# Side-chain changes in a minibinder against a Nocardia DNA-binding protein

Target, a DNA-binding protein from Nocardia: MDRWRREALRSANSGLRNQVERLLDSYEQQHSQLAEINQRLENVRVQADSADSSVTATVDAGGVLTDLSLSAAALRKPAAELVRTIVEATQEAARRARRQSEAAAASVAADLDDQPDLPDILDESPMLRDIREFFRGTDTSAGGTSP

Starting binder: SREEEIAETNRMIDQNAELLERAGKLIRLFAGMENYLSPETVRRPVRKLQNLLAAVMDQFGKLGATVQLVKDGEDKFVIVRDLHGKEVANVKMN

Folding the sequences together gives this model.
Amino acid sequence: MDRWRREALRSANSGLRNQVERLLDSYEQQHSQLAEINQRLENVRVQADSADSSVTATVDAGGVLTDLSLSAAALRKPAAELVRTIVEATQEAARRARRQSEAAAASVAADLDDQPDLPDILDESPMLRDIREFFRGTDTSAGGTSP
Amino acid sequence: SREEEIAETNRMIDQNAELLERAGKLIRLFAGMENYLSPETVRRPVRKLQNLLAAVMDQFGKLGATVQLVKDGEDKFVIVRDLHGKEVANVKMN
């Protein structure tokens, strides 16, 4: 490799590294902010009462039921009515928990969306298109040769 | 000399391997947040990190490094070897 091609390689690599390092620093900082929010969310409990207040459902931040409180009025209900009342209270608690979690993360997610992406150099290399397919989560068995 | 050029290129490959490791770790960390955030909220930063990773992997190729994409079940790995064949990165991407 001649001298000026080597200098060009060195310069291009340094430029790419500087861009990638700046983006990684930013993503690491924003991940740290989201991780703190997620840690706080792990202790969150969200309650909802049934319409008649006879059932109170408590869910965690993921919407999983963690507690259920039944009043004396709830225990006097026919079983089918009690079941509907519990399901309705649980579903309302889960909807509230989801809104809370999404609201807590919204500003950090918006900041991530506003960050510049790297230039689109990838259409010049078939290998890079293969790399993008590999990471998209499309599980295409491209290497599957018929037996 | 040629030996000095190979050593310099291997140093660049080593430095880029650190970036690959950092990006792979971030992809896994953001993907792990989907328990508390919607899959759509997590997918966008992960997709951007994957594009960044693709650019780093392209640069490995331009430096003459060997880049290998490996699937083991659902697990995805990137393995990089320098100009002497030394493994300089083995990074889980999911």

All structures and outcomes here come from computation, and none from experimental measurement.

## Step 1: threonine in place of Pro45

Compared with the starting design, the binder carrying threonine in place of Pro45 shows a gain in predicted affinity. In the binder's second helix, proline rests against target Leu112, whereas threonine meets target Tyr27. Binder Tyr36 also gains a hydrogen bond to target Asn38. Threonine supplies the backbone NH that proline lacks, which may let the helix seat better. This variant becomes the running best.

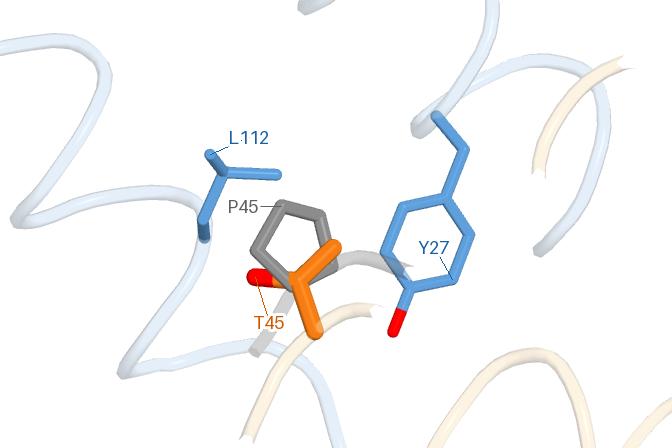
Threonine (new side chain, orange) in place of Pro45 (old, gray), with target Tyr27 and Leu112 (blue). In every panel, a dashed line is a polar contact in that particular model; some don't hold up in repeat predictions, and the text doesn't count them.

## Step 2: aspartate in place of Asn51

With aspartate at this second-helix position, the binder is expected to bind about as well as the running best. Asparagine hydrogen-bonds to target Asp117 and Arg132 and touches Pro119. Aspartate trades these contacts for a salt bridge to Arg132, apparently an even exchange. Asn51 stays.

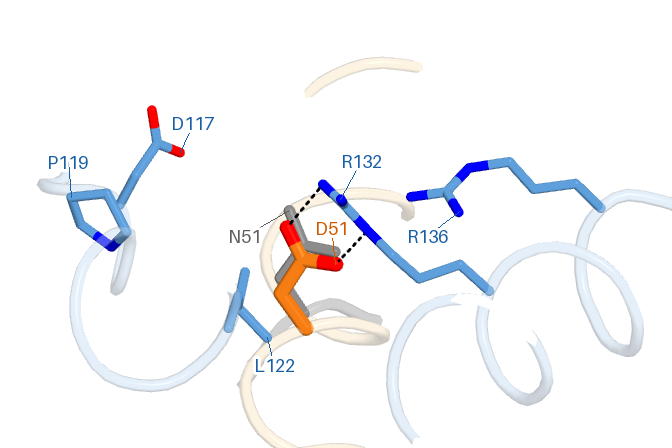
Aspartate in place of Asn51, near target Asp117, Pro119 and Arg132.

## Step 3: tryptophan in place of Glu5

The tryptophan variant is predicted to be an equivalent binder. Early in the first helix, the new ring lies against target Met1 and Arg6, but binder positions 5, 8 and 9 lose their polar links to Arg6. The added packing may only offset that loss, and the change is dropped.

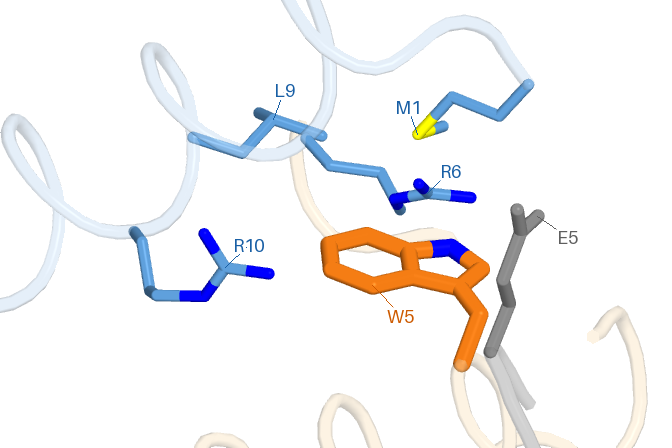
Tryptophan in place of Glu5, with target Met1, Arg6, Leu9 and Arg10.

## Step 4: leucine in place of Gln15, isoleucine in place of Asp58

Swapping in leucine and isoleucine leaves an equally good binder in the model. Leu15, in the first helix, lies along target Arg17 as glutamine does. Ile58, in the second, gives up a hydrogen bond to target Ser125 and only grazes that residue, Met127 and Ile131, probably burying little surface. Neither change is kept at this step.

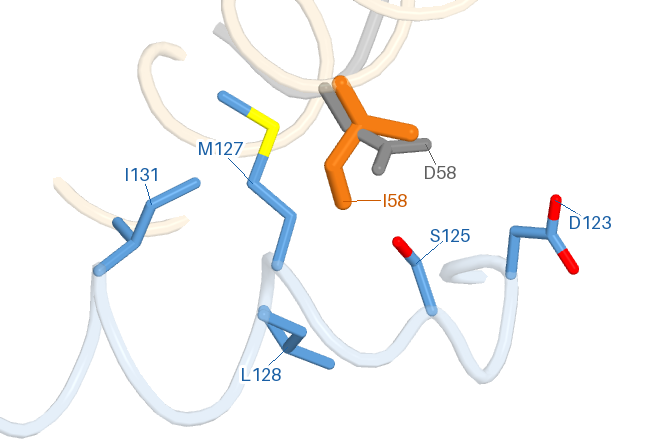
Isoleucine in place of Asp58, near target Ser125, Met127, Leu128 and Ile131.

## Step 5: aspartate in place of Gln15, arginine in place of Met57

With aspartate and arginine together, predicted binding is unaffected. Asp15 stays against target Arg17. In the second helix, Arg57 preserves methionine's contact with target Ile131 and adds a salt bridge to Asp130. Binder Arg47, however, comes close to target Arg132, and repulsion could cancel any benefit. The pair is set aside.

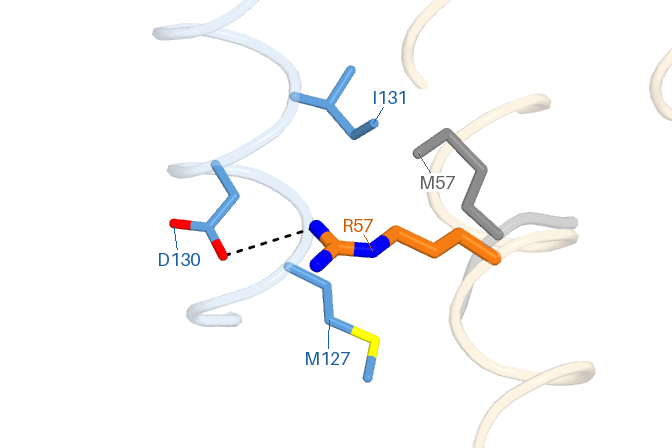
Arginine in place of Met57, with target Met127, Asp130 and Ile131.

## Step 6: leucine in place of Lys76

Relative to the running best, the binder carrying leucine here shows no real change in computed affinity. From the second strand, lysine hydrogen-bonds to the backbone of target Phe134 and Phe135. Leucine cannot, yet it still leans on Phe134, suggesting that those bonds are dispensable. Lys76 remains.

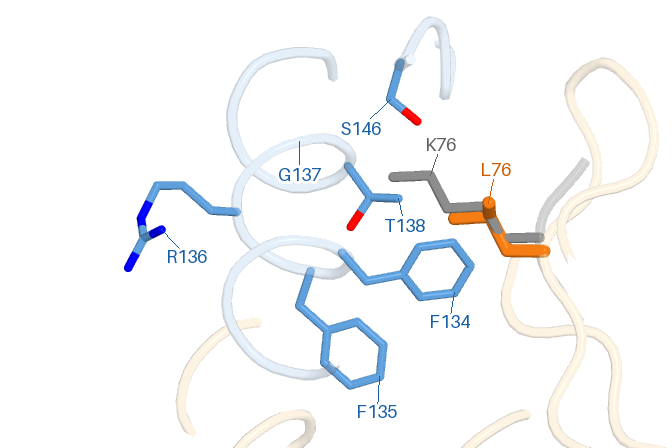
Leucine in place of Lys76, near target Phe134 and Phe135.

## Step 7: valine in place of Ala23

With valine in the first helix, the binder is predicted to bind much the same. The larger side chain reaches target Leu24, which alanine only brushes. Meanwhile binder Thr41 and Lys48 lose packing with the target stretch from Leu112 to Asp117, possibly balancing the gain. Alanine is retained.

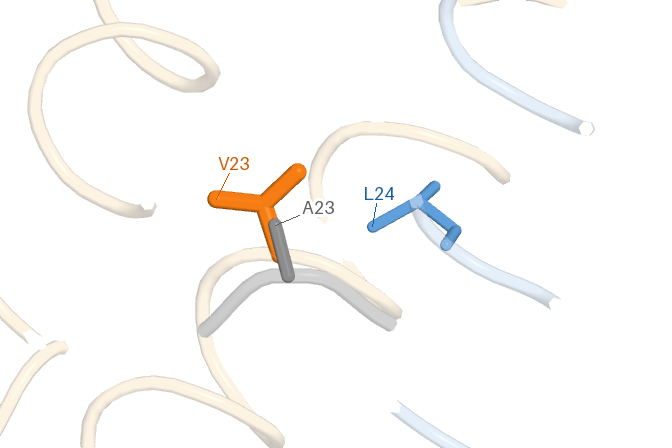
Valine in place of Ala23, beside target Leu24.

## Step 8: valine in place of Leu53

For this valine variant, the computed verdict is an equivalent binder. Both side chains reach target Phe135 from the second helix, so the shorter one appears sufficient to meet the ring. The running best is unchanged.

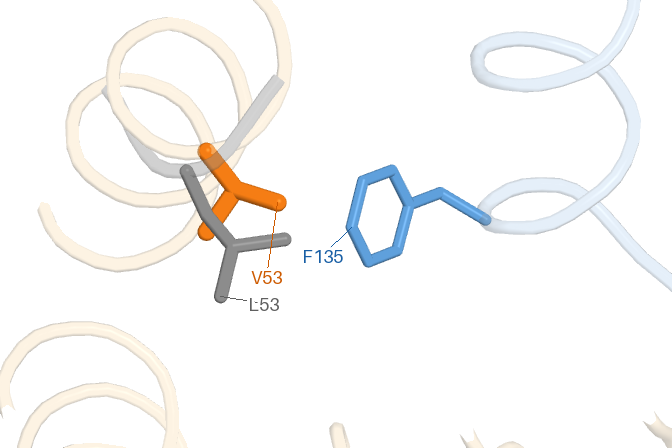
Valine in place of Leu53, beside target Phe135.

## Step 9: valine in place of Arg47

Swapping in valine is expected to leave binding strength about where it was. Arginine forms a salt bridge from the second helix to target Asp117, while valine finds no lasting partner. Charge pairs often give little net benefit because both groups must shed water, which may apply here. The change is not adopted.

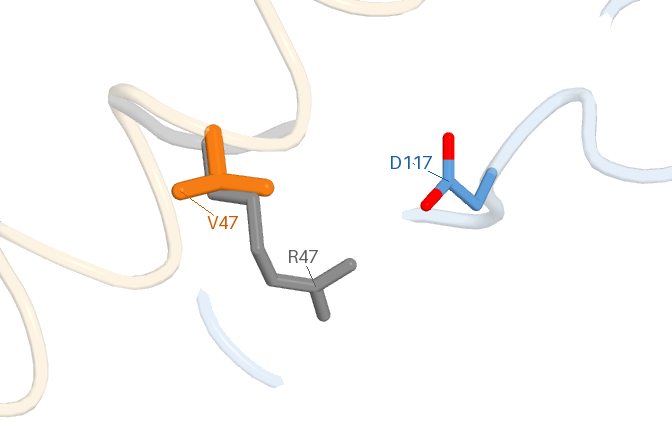
Valine in place of Arg47, with target Asp117.

## Step 10: phenylalanine in place of Tyr36

With phenylalanine in the loop between the binder's helices, modelled binding is unaffected. Removing the hydroxyl removes a hydrogen bond to target Asn38, but the ring still sits against Asn38 and Leu41. That bond therefore seems to contribute little. Phenylalanine is not carried forward.

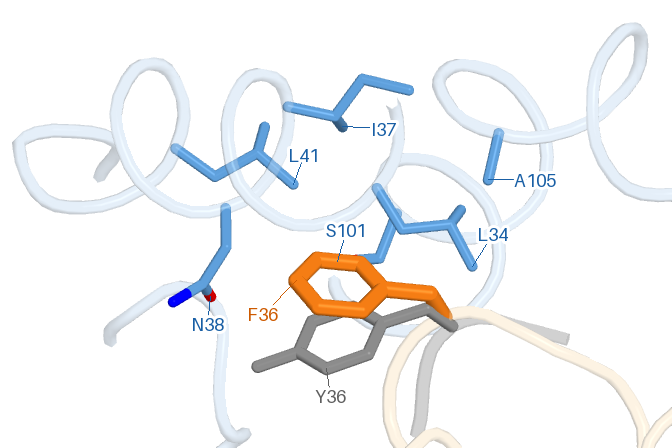
Phenylalanine in place of Tyr36, among target Leu34, Ile37, Asn38 and Leu41.

## Step 11: glutamate in place of Leu29, arginine in place of Glu34

The binder carrying both changes shows about the same predicted affinity as the running best. In the first helix, Glu29 touches target His31 as leucine does, presumably through its methylene groups. In the loop, Arg34 loses a backbone hydrogen bond to target Arg98 and makes no persistent contact. Neither is kept.

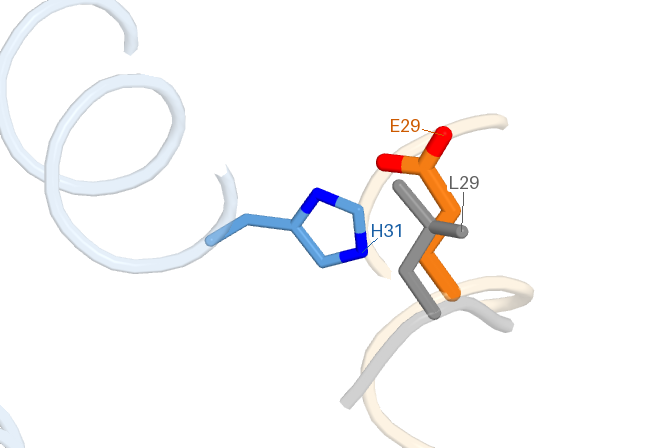
Glutamate in place of Leu29, beside target His31.

## Step 12: histidine in place of Tyr36, leucine in place of Ala54

With histidine and leucine installed, the binder is computed to bind about equally well. In the loop, His36 hydrogen-bonds to target Asn38 and Ser101 but gives up Leu41. In the second helix, Leu54 keeps target Ile131 and exchanges Leu128 for Arg132 and Phe135. The contacts seem redistributed with no net benefit, and the running best stands.

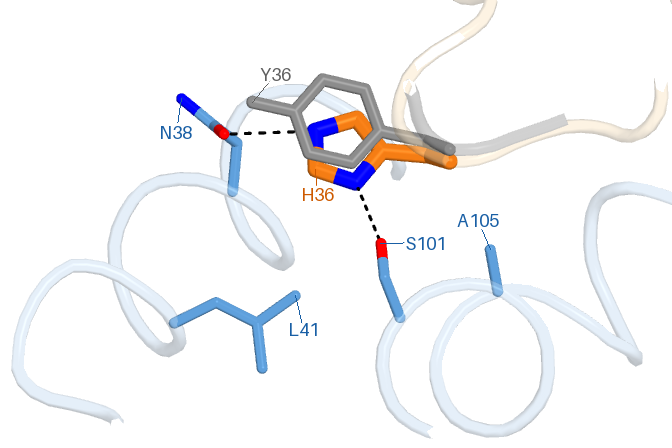
Histidine in place of Tyr36, with target Asn38, Leu41, Ser101 and Ala105.

## Step 13: methionine in place of Arg22, phenylalanine in place of Asn51

This double variant is predicted to be an impaired binder. In the first helix, Arg22 lies across target Leu24 and forms salt bridges with Asp25 and Glu28; methionine instead settles against Val20, Glu21 and Leu24. Binder Phe51 loses asparagine's hydrogen bonds to target Asp117 and Arg132 and meets Leu128. The whole binder shifts, and its Glu5 leaves target Arg6. The nonpolar replacements may favor a poorer placement, though their effects cannot be separated. Both are discarded.

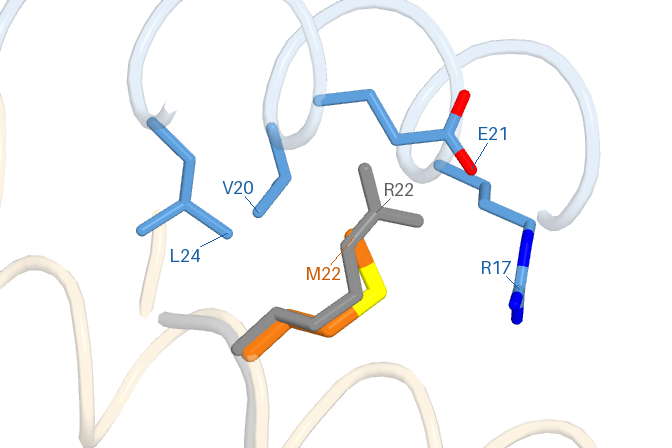
Methionine in place of Arg22, with the old binder overlaid on the new pose, near target Arg17, Val20, Glu21 and Leu24.

## Step 14: alanine in place of Gly61

Swapping in alanine leaves an equally good binder by prediction. Glycine, in the second helix, scarcely reaches target Met127, and alanine has no consistent contact. Alanine generally suits helices better, but no advantage appears at this peripheral site. Gly61 stays.

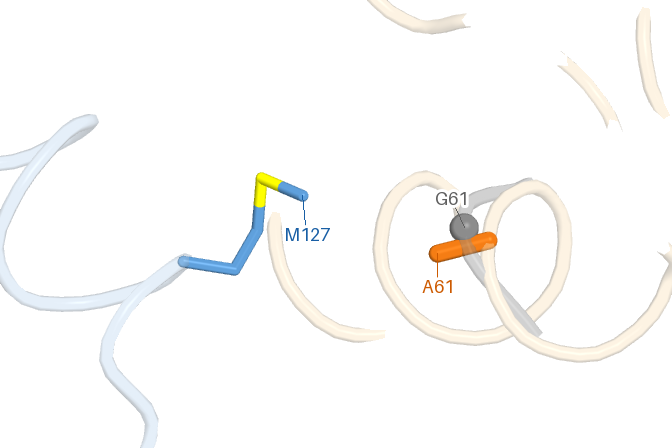
Alanine in place of Gly61, near target Met127.

## Step 15: leucine in place of both Arg22 and Phe30

With these two leucines in the first helix, predicted binding suffers. Leu22 gives up target Leu24, Asp25 and Glu28 for Val20. Phe30 sits among target Tyr27, His31 and Leu112, whereas the smaller leucine only skims Tyr27. The binder shifts, with contact changes resembling those of step 13. A nonpolar side chain at position 22 may draw the helix toward target Val20, although the missing aromatic ring could also be responsible. Neither change is kept.

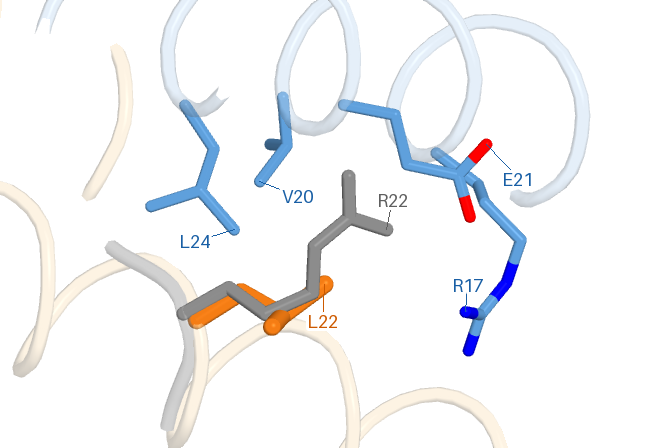
Leucine in place of Arg22, with the old binder overlaid on the new pose, near target Arg17, Val20, Glu21 and Leu24.

## Step 16: phenylalanine in place of Glu18, proline in place of Arg22

Against the running best, the binder carrying these first-helix changes shows essentially unchanged predicted affinity. Position 18 has no stable target contact with either side chain. Pro22 loses the salt bridges and only brushes target Leu24 and Glu28, yet the binder holds its position. The losses in steps 13 and 15 may thus owe more to the shift or the accompanying changes than to missing salt bridges. The contacts do not explain why a helix-breaking residue is tolerated. The pair is not adopted.

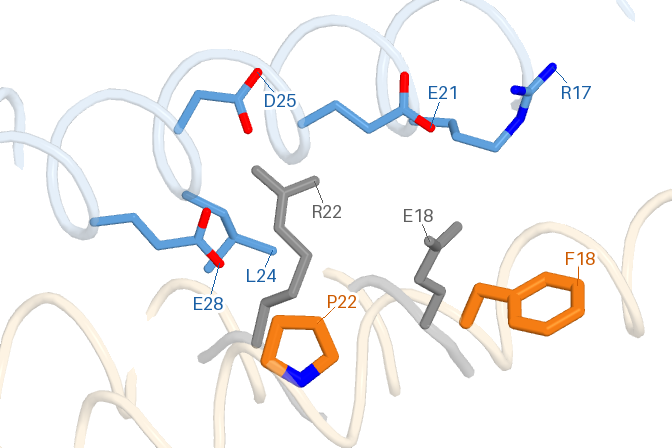
Phenylalanine in place of Glu18 and proline in place of Arg22, with target Arg17, Glu21, Leu24, Asp25 and Glu28.

## Step 17: leucine in place of Tyr36, isoleucine in place of Asp58

With leucine and isoleucine together, the binder is predicted to bind better. In the loop, Leu36 gives up tyrosine's hydrogen bond to target Asn38 and its contact with Leu41, and nestles among target Leu34, Ile37, Asn38 and Ser101. Neighboring binder Asn35 takes over hydrogen bonding to Asn38. In the second helix, Ile58 trades the bond to target Ser125 for packing against Met127 and Leu128.

Both side chains plausibly help by covering nonpolar target surface. Ile58 makes closer contact here than in step 4, where it accompanies no gain, but neither change is tested alone, so the credit belongs to the pair. Both are carried forward.

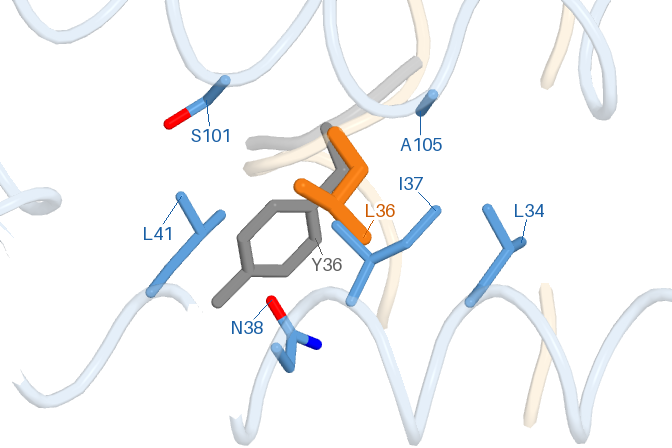
Leucine in place of Tyr36, among target Leu34, Ile37, Asn38, Leu41 and Ser101.

## Thr45, Leu36 and Ile58 together

The overall best design combines the changes of steps 1 and 17. It is predicted to bind far better than the start, with a confidently modelled interface.

Final binder: SREEEIAETNRMIDQNAELLERAGKLIRLFAGMENLLSPETVRRTVRKLQNLLAAVMIQFGKLGATVQLVKDGEDKFVIVRDLHGKEVANVKMN

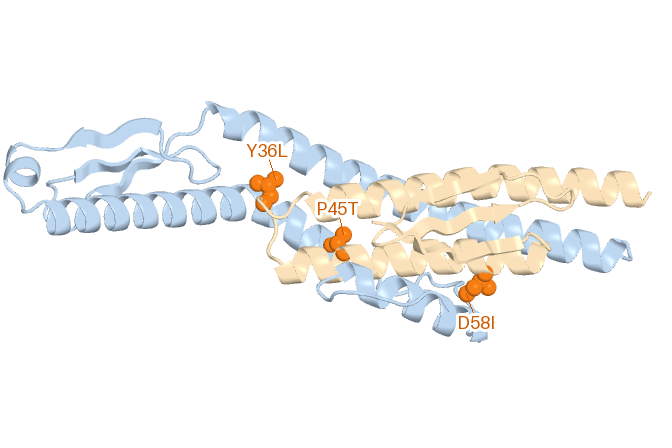
The final complex, with the target pale blue, the binder pale orange and its changed side chains, Leu36, Thr45 and Ile58, as orange spheres.

The predictions favor broad, mostly nonpolar coverage of the target helix between Val20 and Asn38, supplied by binder Leu19, Leu26, Phe30, Met33, Leu36, Leu49 and Leu52. Threonine is preferred to proline at binder position 45, beside target Tyr27. Aliphatic side chains at positions 36 and 58 are favored as a pair, with Ile58 joining binder Leu53, Met57 and Leu69 on the target's hydrophobic surface from Met127 to Phe135.

Polar contacts border this packing: binder Glu8 pairs with target Arg6 and Arg10, binder Asn16 and Gln59 bond to target Asn13, and binder Lys48 bonds to the target backbone, though none of these positions is varied. Binder positions 5, 15, 29, 47 and 76 tolerate quite different chemistry, and the added salt bridges bring no predicted gain.

The combinations to avoid are methionine at binder position 22 with phenylalanine at 51, and leucine at both 22 and 30, each of which displaces the binder in the model. Keeping Arg22, an aromatic ring at 30 and a small polar side chain at 51 is the cautious reading of these predictions.